Interviewer: The target is the antitoxin SocA-like Panacea domain-containing protein: MYGYKERKAAQVAAFFAQKEQGSINVLKLAKLLYLTERESMMRFDEPMFFDRLVSMDHGPVTSIALNQVNGLSQSTYWDAYIVGRTGYDINSLEGLAAESLNELSKADLRILEDLWNLFGAMSQYQLRDWTHANCPEWENPHGSSEPIPHDRVFKFLGKEHADLLSEAVLAYRAKAQMLEASC

The starting nanobody, numbered sequentially like the target, is: QWQLVESGGGLVQAGGSLRLSCTASGFTISPYTMGWYRQTAGNEREWVAFINSRGVTLYADSVKGRFTISRDNAKNTVYLQMNSLKPEDTAVYYCAAIPVSAGYLPSGSSFYWGQGTPVTVSS

Predicted complex (target, then binder):
């Protein structure tokens, strides 16, 4: 996906895994990644790492990061932070220093800490059920997957200019596509 | 100032009941998902229950069937009715307000926490 900030997404995943002593349940991580995007859209009118948002049976996800978490795509950026998956657990690289999470601004870290304070003690199933009840942009895809447009999220977040904010996301992706095409 | 104030905690015998209240001041709770959490010394806060602005509820497995969360938006208050209390329910209980829409963003954080009310269940 053009404009996806892969290294930043990997550092967000590592942040949450570190909160669980380096190993976090994959469903729980998937929900926290989605809630991170949603919270950034709520506070700053733009997503944090510009992933693709998708409704799945077990709630909303950030689909590119989820594929990387599940080992379905290779990337040196993820390997610097995420070792891989053991059963249902995602493991961060051992010995990560806090300064190595240098893609995360102070504002980003405040979002991540706030989300952990609220959701960190929930099980993966409790957090899934929370997203079903509190993320109305999610629509049951009945066994498939359905895109969640950014303007739909902005509308449910109560943004007066949800269409303009969504157009800004599209403009960012188009700029990233143009830069990649000029190789 | 924006705050949540919990009340109704205290000492109760096992099998007994308590009703906790959480009243907001400085903001209205109507657009927020409201929750109850609890914490024992040396442990992370444990989620107990939530109720969203539409009245949808969810409970932790350890309290399901014994605890009931409710809200009264006109009184700017959320409640936790705790029945069939066990010694394991002993904790400081915290109220939380969780913004799920951006109509107004709270100062400093998206989340508001109360100061807590202690509950002790004796055997």

Designer: All structures here are computed, so every effect on binding is a prediction, not a measurement.

Interviewer: What does A102I+F111I do in the binder's CDR3?

Designer: It is predicted to bind far worse. A102 lies against target M42 and L157, and F111 against target D114 and L118. The mutant has no reliable placement, so neither mutation can be singled out.

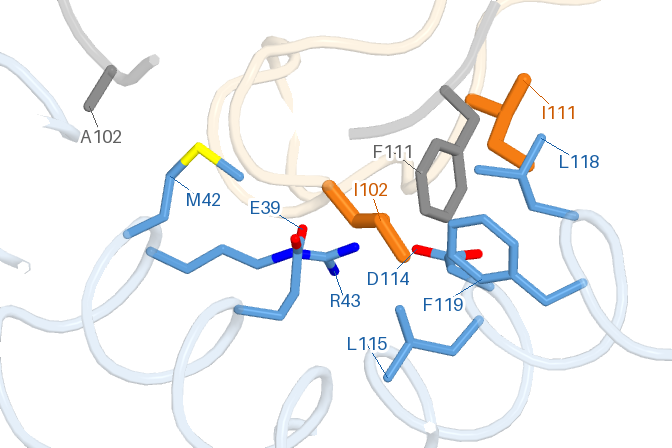
A102I+F111I overlaid on the earlier pose near target M42 and L118, with old side chains gray, new ones orange and target residues blue. Each close-up shows one of several predicted models, with close polar atoms joined by dashes; the discussion ignores those that don't recur across predictions.

Interviewer: And L105R+S110Q, in the same loop?

Designer: It comes out ahead in the prediction and becomes the incumbent, the design to beat and build on. R105 keeps leucine's contact with target M42 and adds a salt bridge to E39, which may outweigh repulsion from nearby R43. Binder position 110 loses its hydrogen bonds to target E39 and R43, while the binder's S109 backbone gains one to R43.

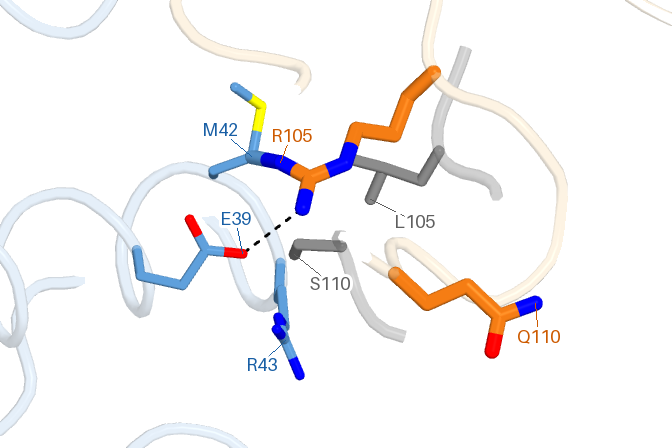
L105R+S110Q beside target E39, M42 and R43.

Interviewer: How about N52L+S101V?

Designer: That is expected to reduce affinity sharply, and no dependable complex emerges. In CDR2, N52 hydrogen-bonds to the backbone of target A133, which a leucine side chain cannot do. S101 in CDR3 only grazes the target, but its mutation could contribute.

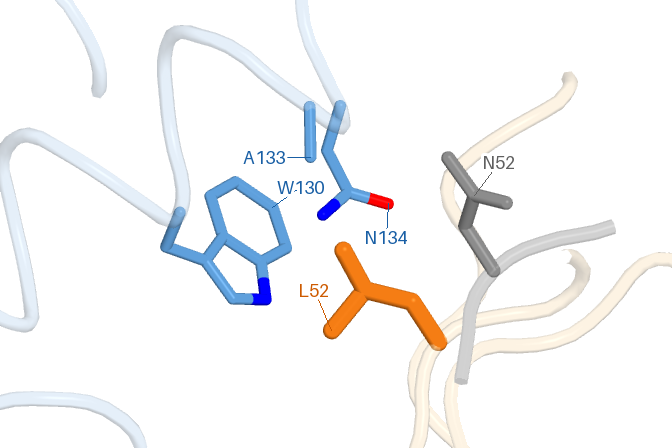
N52L near target W130, A133 and N134.

Interviewer: What happens with V100G+F111V?

Designer: The mutant comes out far behind in the prediction, with its position uncertain. V100 in CDR3 rests on target W130, and F111 on target E39, D114, L115 and L118. Shrinking both probably sacrifices too much buried surface.

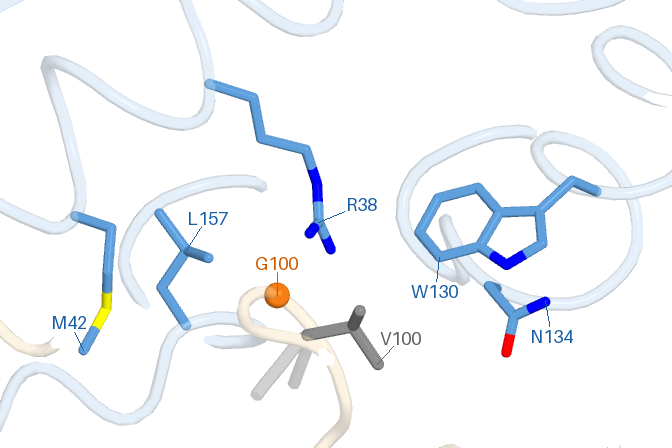
V100G among target R38, W130 and N134.

Interviewer: And I98L+S101F, both in CDR3?

Designer: It is predicted to bind much worse, with no trustworthy pose to explain why. I98 sits against target L118 and W130. Leucine's different branching may fit poorly there, or phenylalanine may disturb the loop.

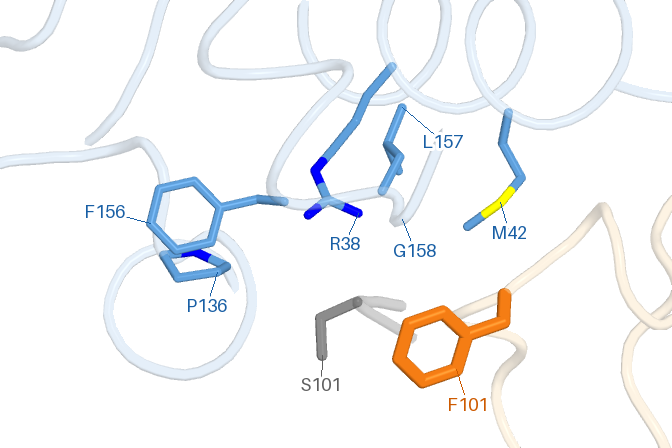
S101F overlaid on the earlier pose near target F156, L157 and G158.

Interviewer: What about I98G+F111V?

Designer: This falls far behind in the prediction and cannot be placed reliably. Both original side chains touch target L118, so trimming them plausibly hollows out a shared hydrophobic patch.

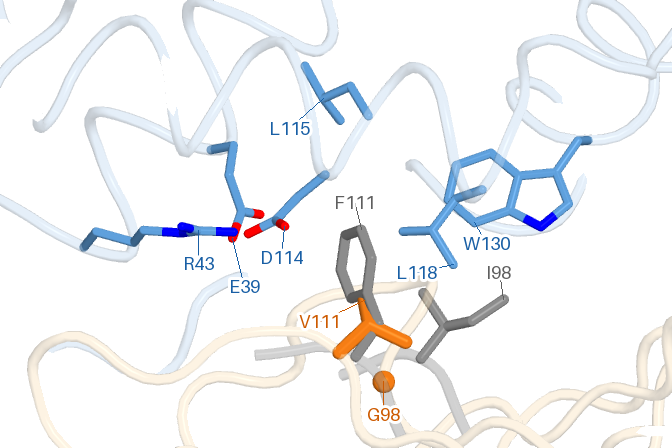
I98G+F111V around target L115, L118 and W130.

Interviewer: How does V56W+G103Q fare?

Designer: It is expected to enhance affinity and is the new incumbent. In CDR2, V56 only brushes target A133, whereas tryptophan spreads across D129, W130 and A133. Q103 in CDR3 makes no lasting contact, and V100 loses its backbone hydrogen bond to target R38. The broad ring is the likelier source of the gain, though it is not isolated.

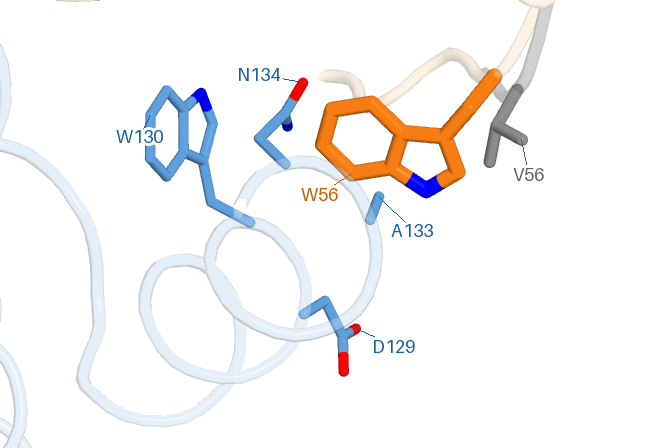
V56W beside target D129, W130 and A133.

Interviewer: And T33I+M34L in CDR1?

Designer: The pair is predicted to bind better, and both mutations carry forward. Position 33 trades a hydrogen bond to target N134 for packing against W130 and N134, while position 34 has no stable contact either way. Nonpolar coverage may be worth more here than that bond and another lost between binder N52 and target A133.

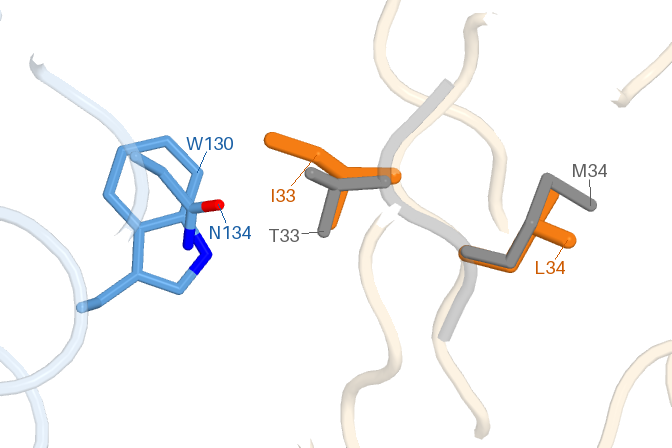
T33I+M34L with target W130 and N134.

Interviewer: What does W56I+R105L do?

Designer: A large reduction in affinity is expected. I56 gives up target W130 and scarcely reaches A133. L105 still meets target M42 but cannot form the salt bridge to E39, so two separate patches lose contacts.

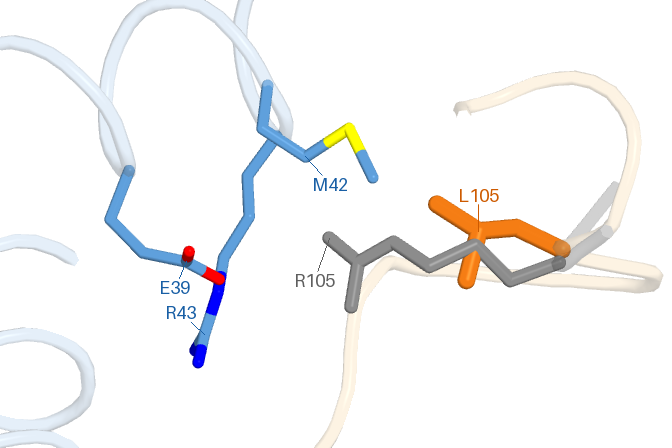
R105L near target E39, M42 and R43.

Interviewer: And P99L+S101K in CDR3?

Designer: It comes out far behind in the prediction, although K101 gains a hydrogen bond to the backbone of target F156. Position 99 only skims target M42 before and after. Proline may help shape the loop, and binder F50, F111 and W113 each lose a contact, but the cause is unclear.

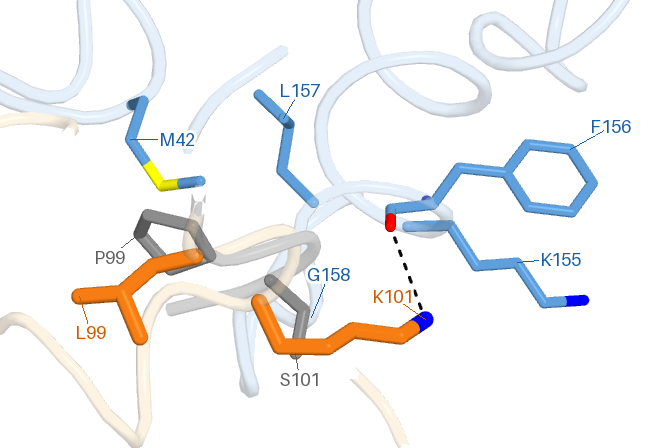
P99L+S101K near target M42, F156 and L157.

Interviewer: What about I33T+Q110S?

Designer: Restoring these starting residues is predicted to make binding worse. T33 regains its hydrogen bond to target N134 but loses W130, and S110 hardly reaches target R43, where glutamine lies snugly.

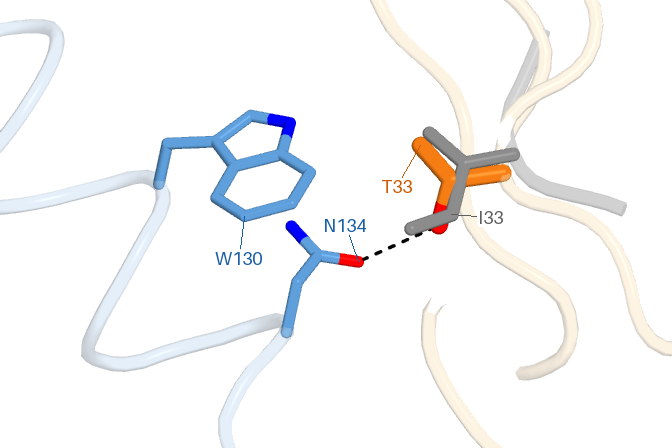
I33T beside target W130 and N134.

Interviewer: And S101P+Q110S?

Designer: The prediction is about level, so the incumbent stays. P101 remains at the fringe, and position 110 swaps packing against target R43 for a hydrogen bond to D114. Since Q110S is tolerated here, I33T probably explains the previous loss.

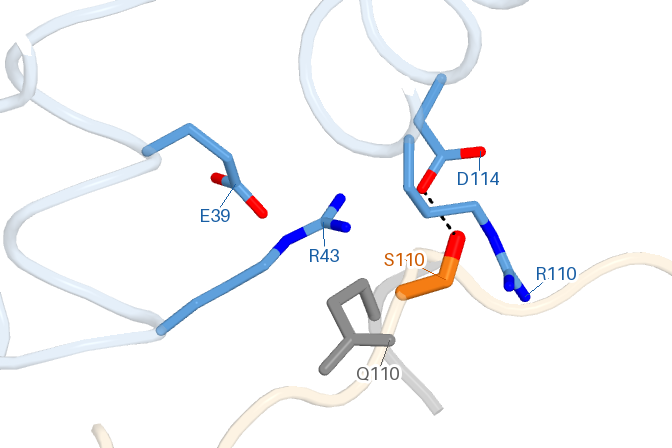
Q110S near target R43 and D114.

Interviewer: How does F50T+S101F do?

Designer: It is predicted to bind far worse. F50 in CDR2 spans target F119, M122 and W130, while threonine reaches only W130. F101 gains contacts with target F156 and G158, which apparently cannot replace that hydrophobic cluster.

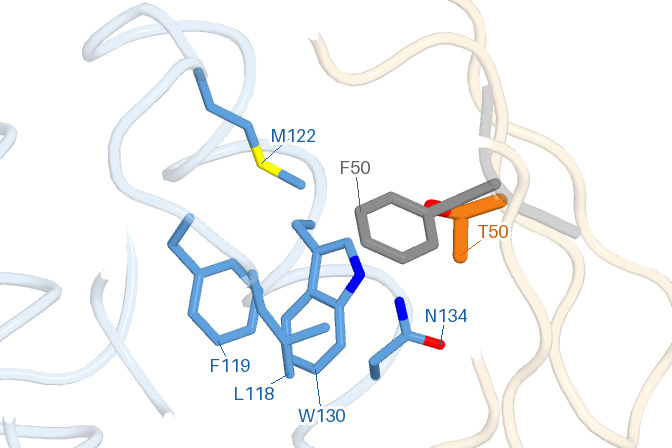
F50T among target F119, M122 and W130.

Interviewer: And N52V+F111W?

Designer: Affinity is expected to drop steeply, and the mutant finds no convincing pose. Valine cannot keep N52's hydrogen bond, now to target N134, and tryptophan may be too bulky beside target L115 and L118.

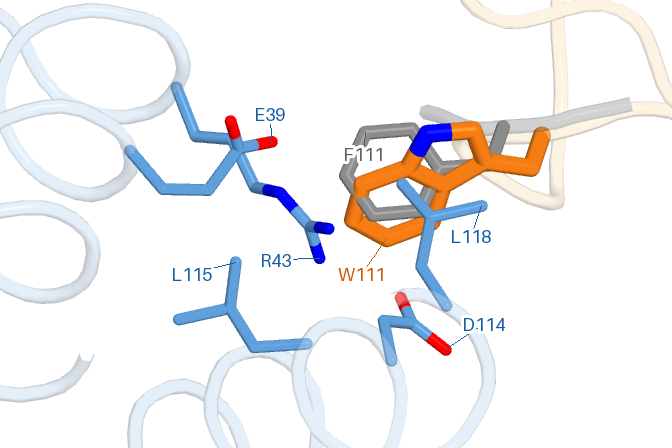
F111W near target D114, L115 and L118.

Interviewer: What about W56V+R105W?

Designer: That lands far behind in the prediction. V56 loses the packing against target W130, and W105 holds neither target E39 nor M42. Bulk alone seems no substitute for arginine's flexible, charged chain.

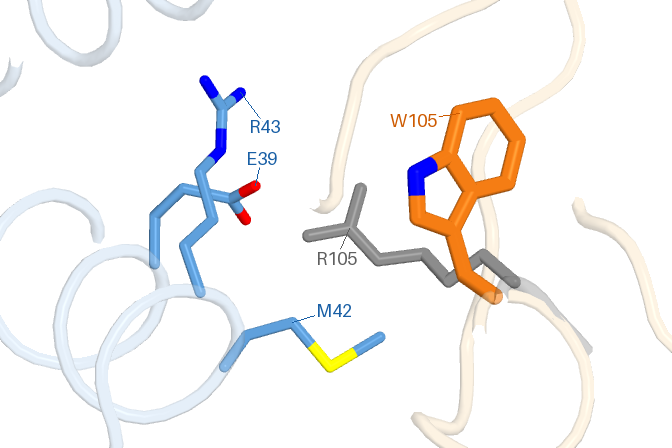
R105W with target E39, M42 and R43.

Interviewer: And I98N+R105L?

Designer: It is predicted to bind much worse, without a credible placement. A polar amide replaces the hydrocarbon facing target L118, and the charge paired with target E39 disappears. Both could hurt.

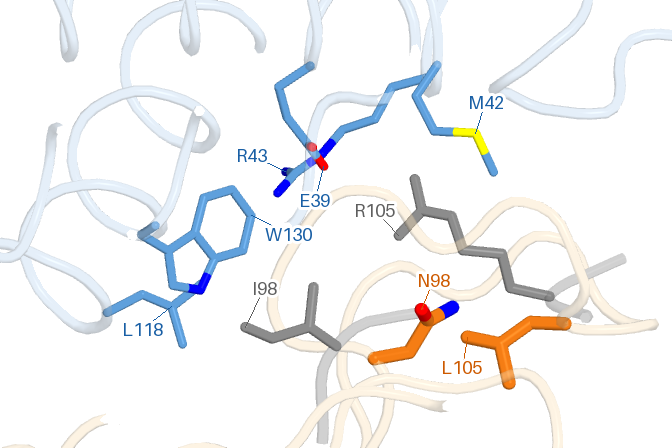
I98N+R105L near target E39, M42 and L118.

Interviewer: What does I98N+Q110E give?

Designer: It is expected to reduce affinity greatly, even though binder E110 forms salt bridges with the target's R43 and R110. N98 still touches target L118, so the contacts alone don't explain it. Burying an amide against leucine may be costly.

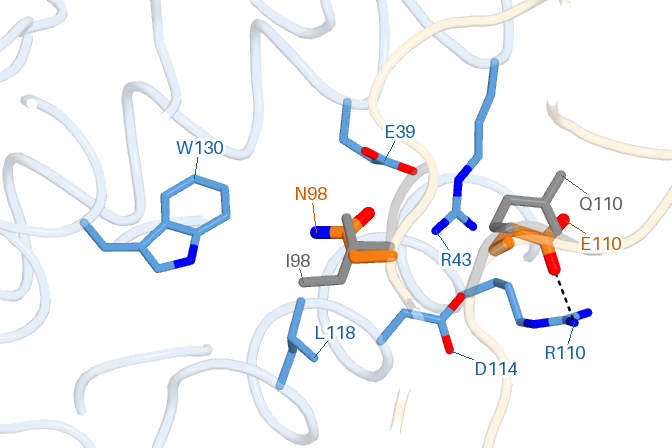
I98N+Q110E near target R43, R110 and L118.

Interviewer: And R105L+F111V?

Designer: It comes out behind in the prediction. L105 loses the salt bridge to target E39, and V111 keeps only target L118. The drop is milder than when R105L accompanies W56I or I98N, suggesting those mutations carry costs of their own.

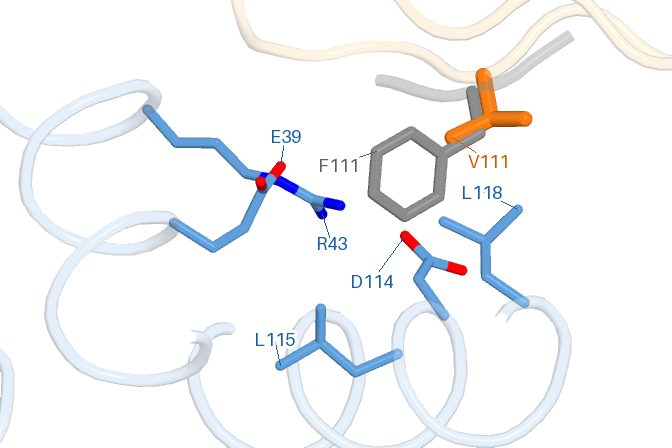
F111V beside target E39, D114, L115 and L118.

Interviewer: Which design is best overall?

Designer: The incumbent, carrying T33I+M34L+V56W+G103Q+L105R+S110Q. It is predicted to bind far better than the start, with a confidently modelled interface. Its sequence is: QWQLVESGGGLVQAGGSLRLSCTASGFTISPYILGWYRQTAGNEREWVAFINSRGWTLYADSVKGRFTISRDNAKNTVYLQMNSLKPEDTAVYYCAAIPVSAQYRPSGSQFYWGQGTPVTVSS

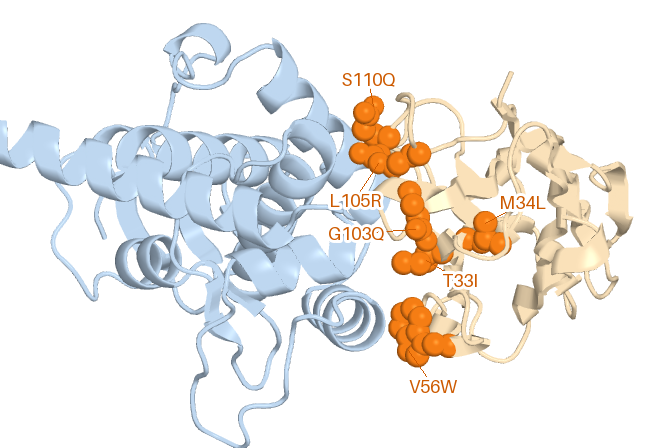
The final complex, with the target pale blue, the binder pale orange and side chains that differ from the start as orange spheres.

Interviewer: So what does this target want from a binder?

Designer: The predictions favor hydrophobic coverage around target W130, supplied by isoleucine at binder position 33, phenylalanine at 50 and tryptophan at 56, with N52 hydrogen-bonding to target N134. Around target L118 they favor binder I98 and F111, supported by framework Y37 and W113. Arginine at binder position 105 suits target E39 and M42, offering charge to one and a hydrocarbon stem to the other. Glutamine or serine appears acceptable at binder position 110.

They disfavor mutants that shrink the aromatic side chains, make position 98 polar or remove the charge at 105. New contacts from binder positions 101 or 110 do not rescue such mutants. Because the mutations come in pairs, each single-position preference remains an inference.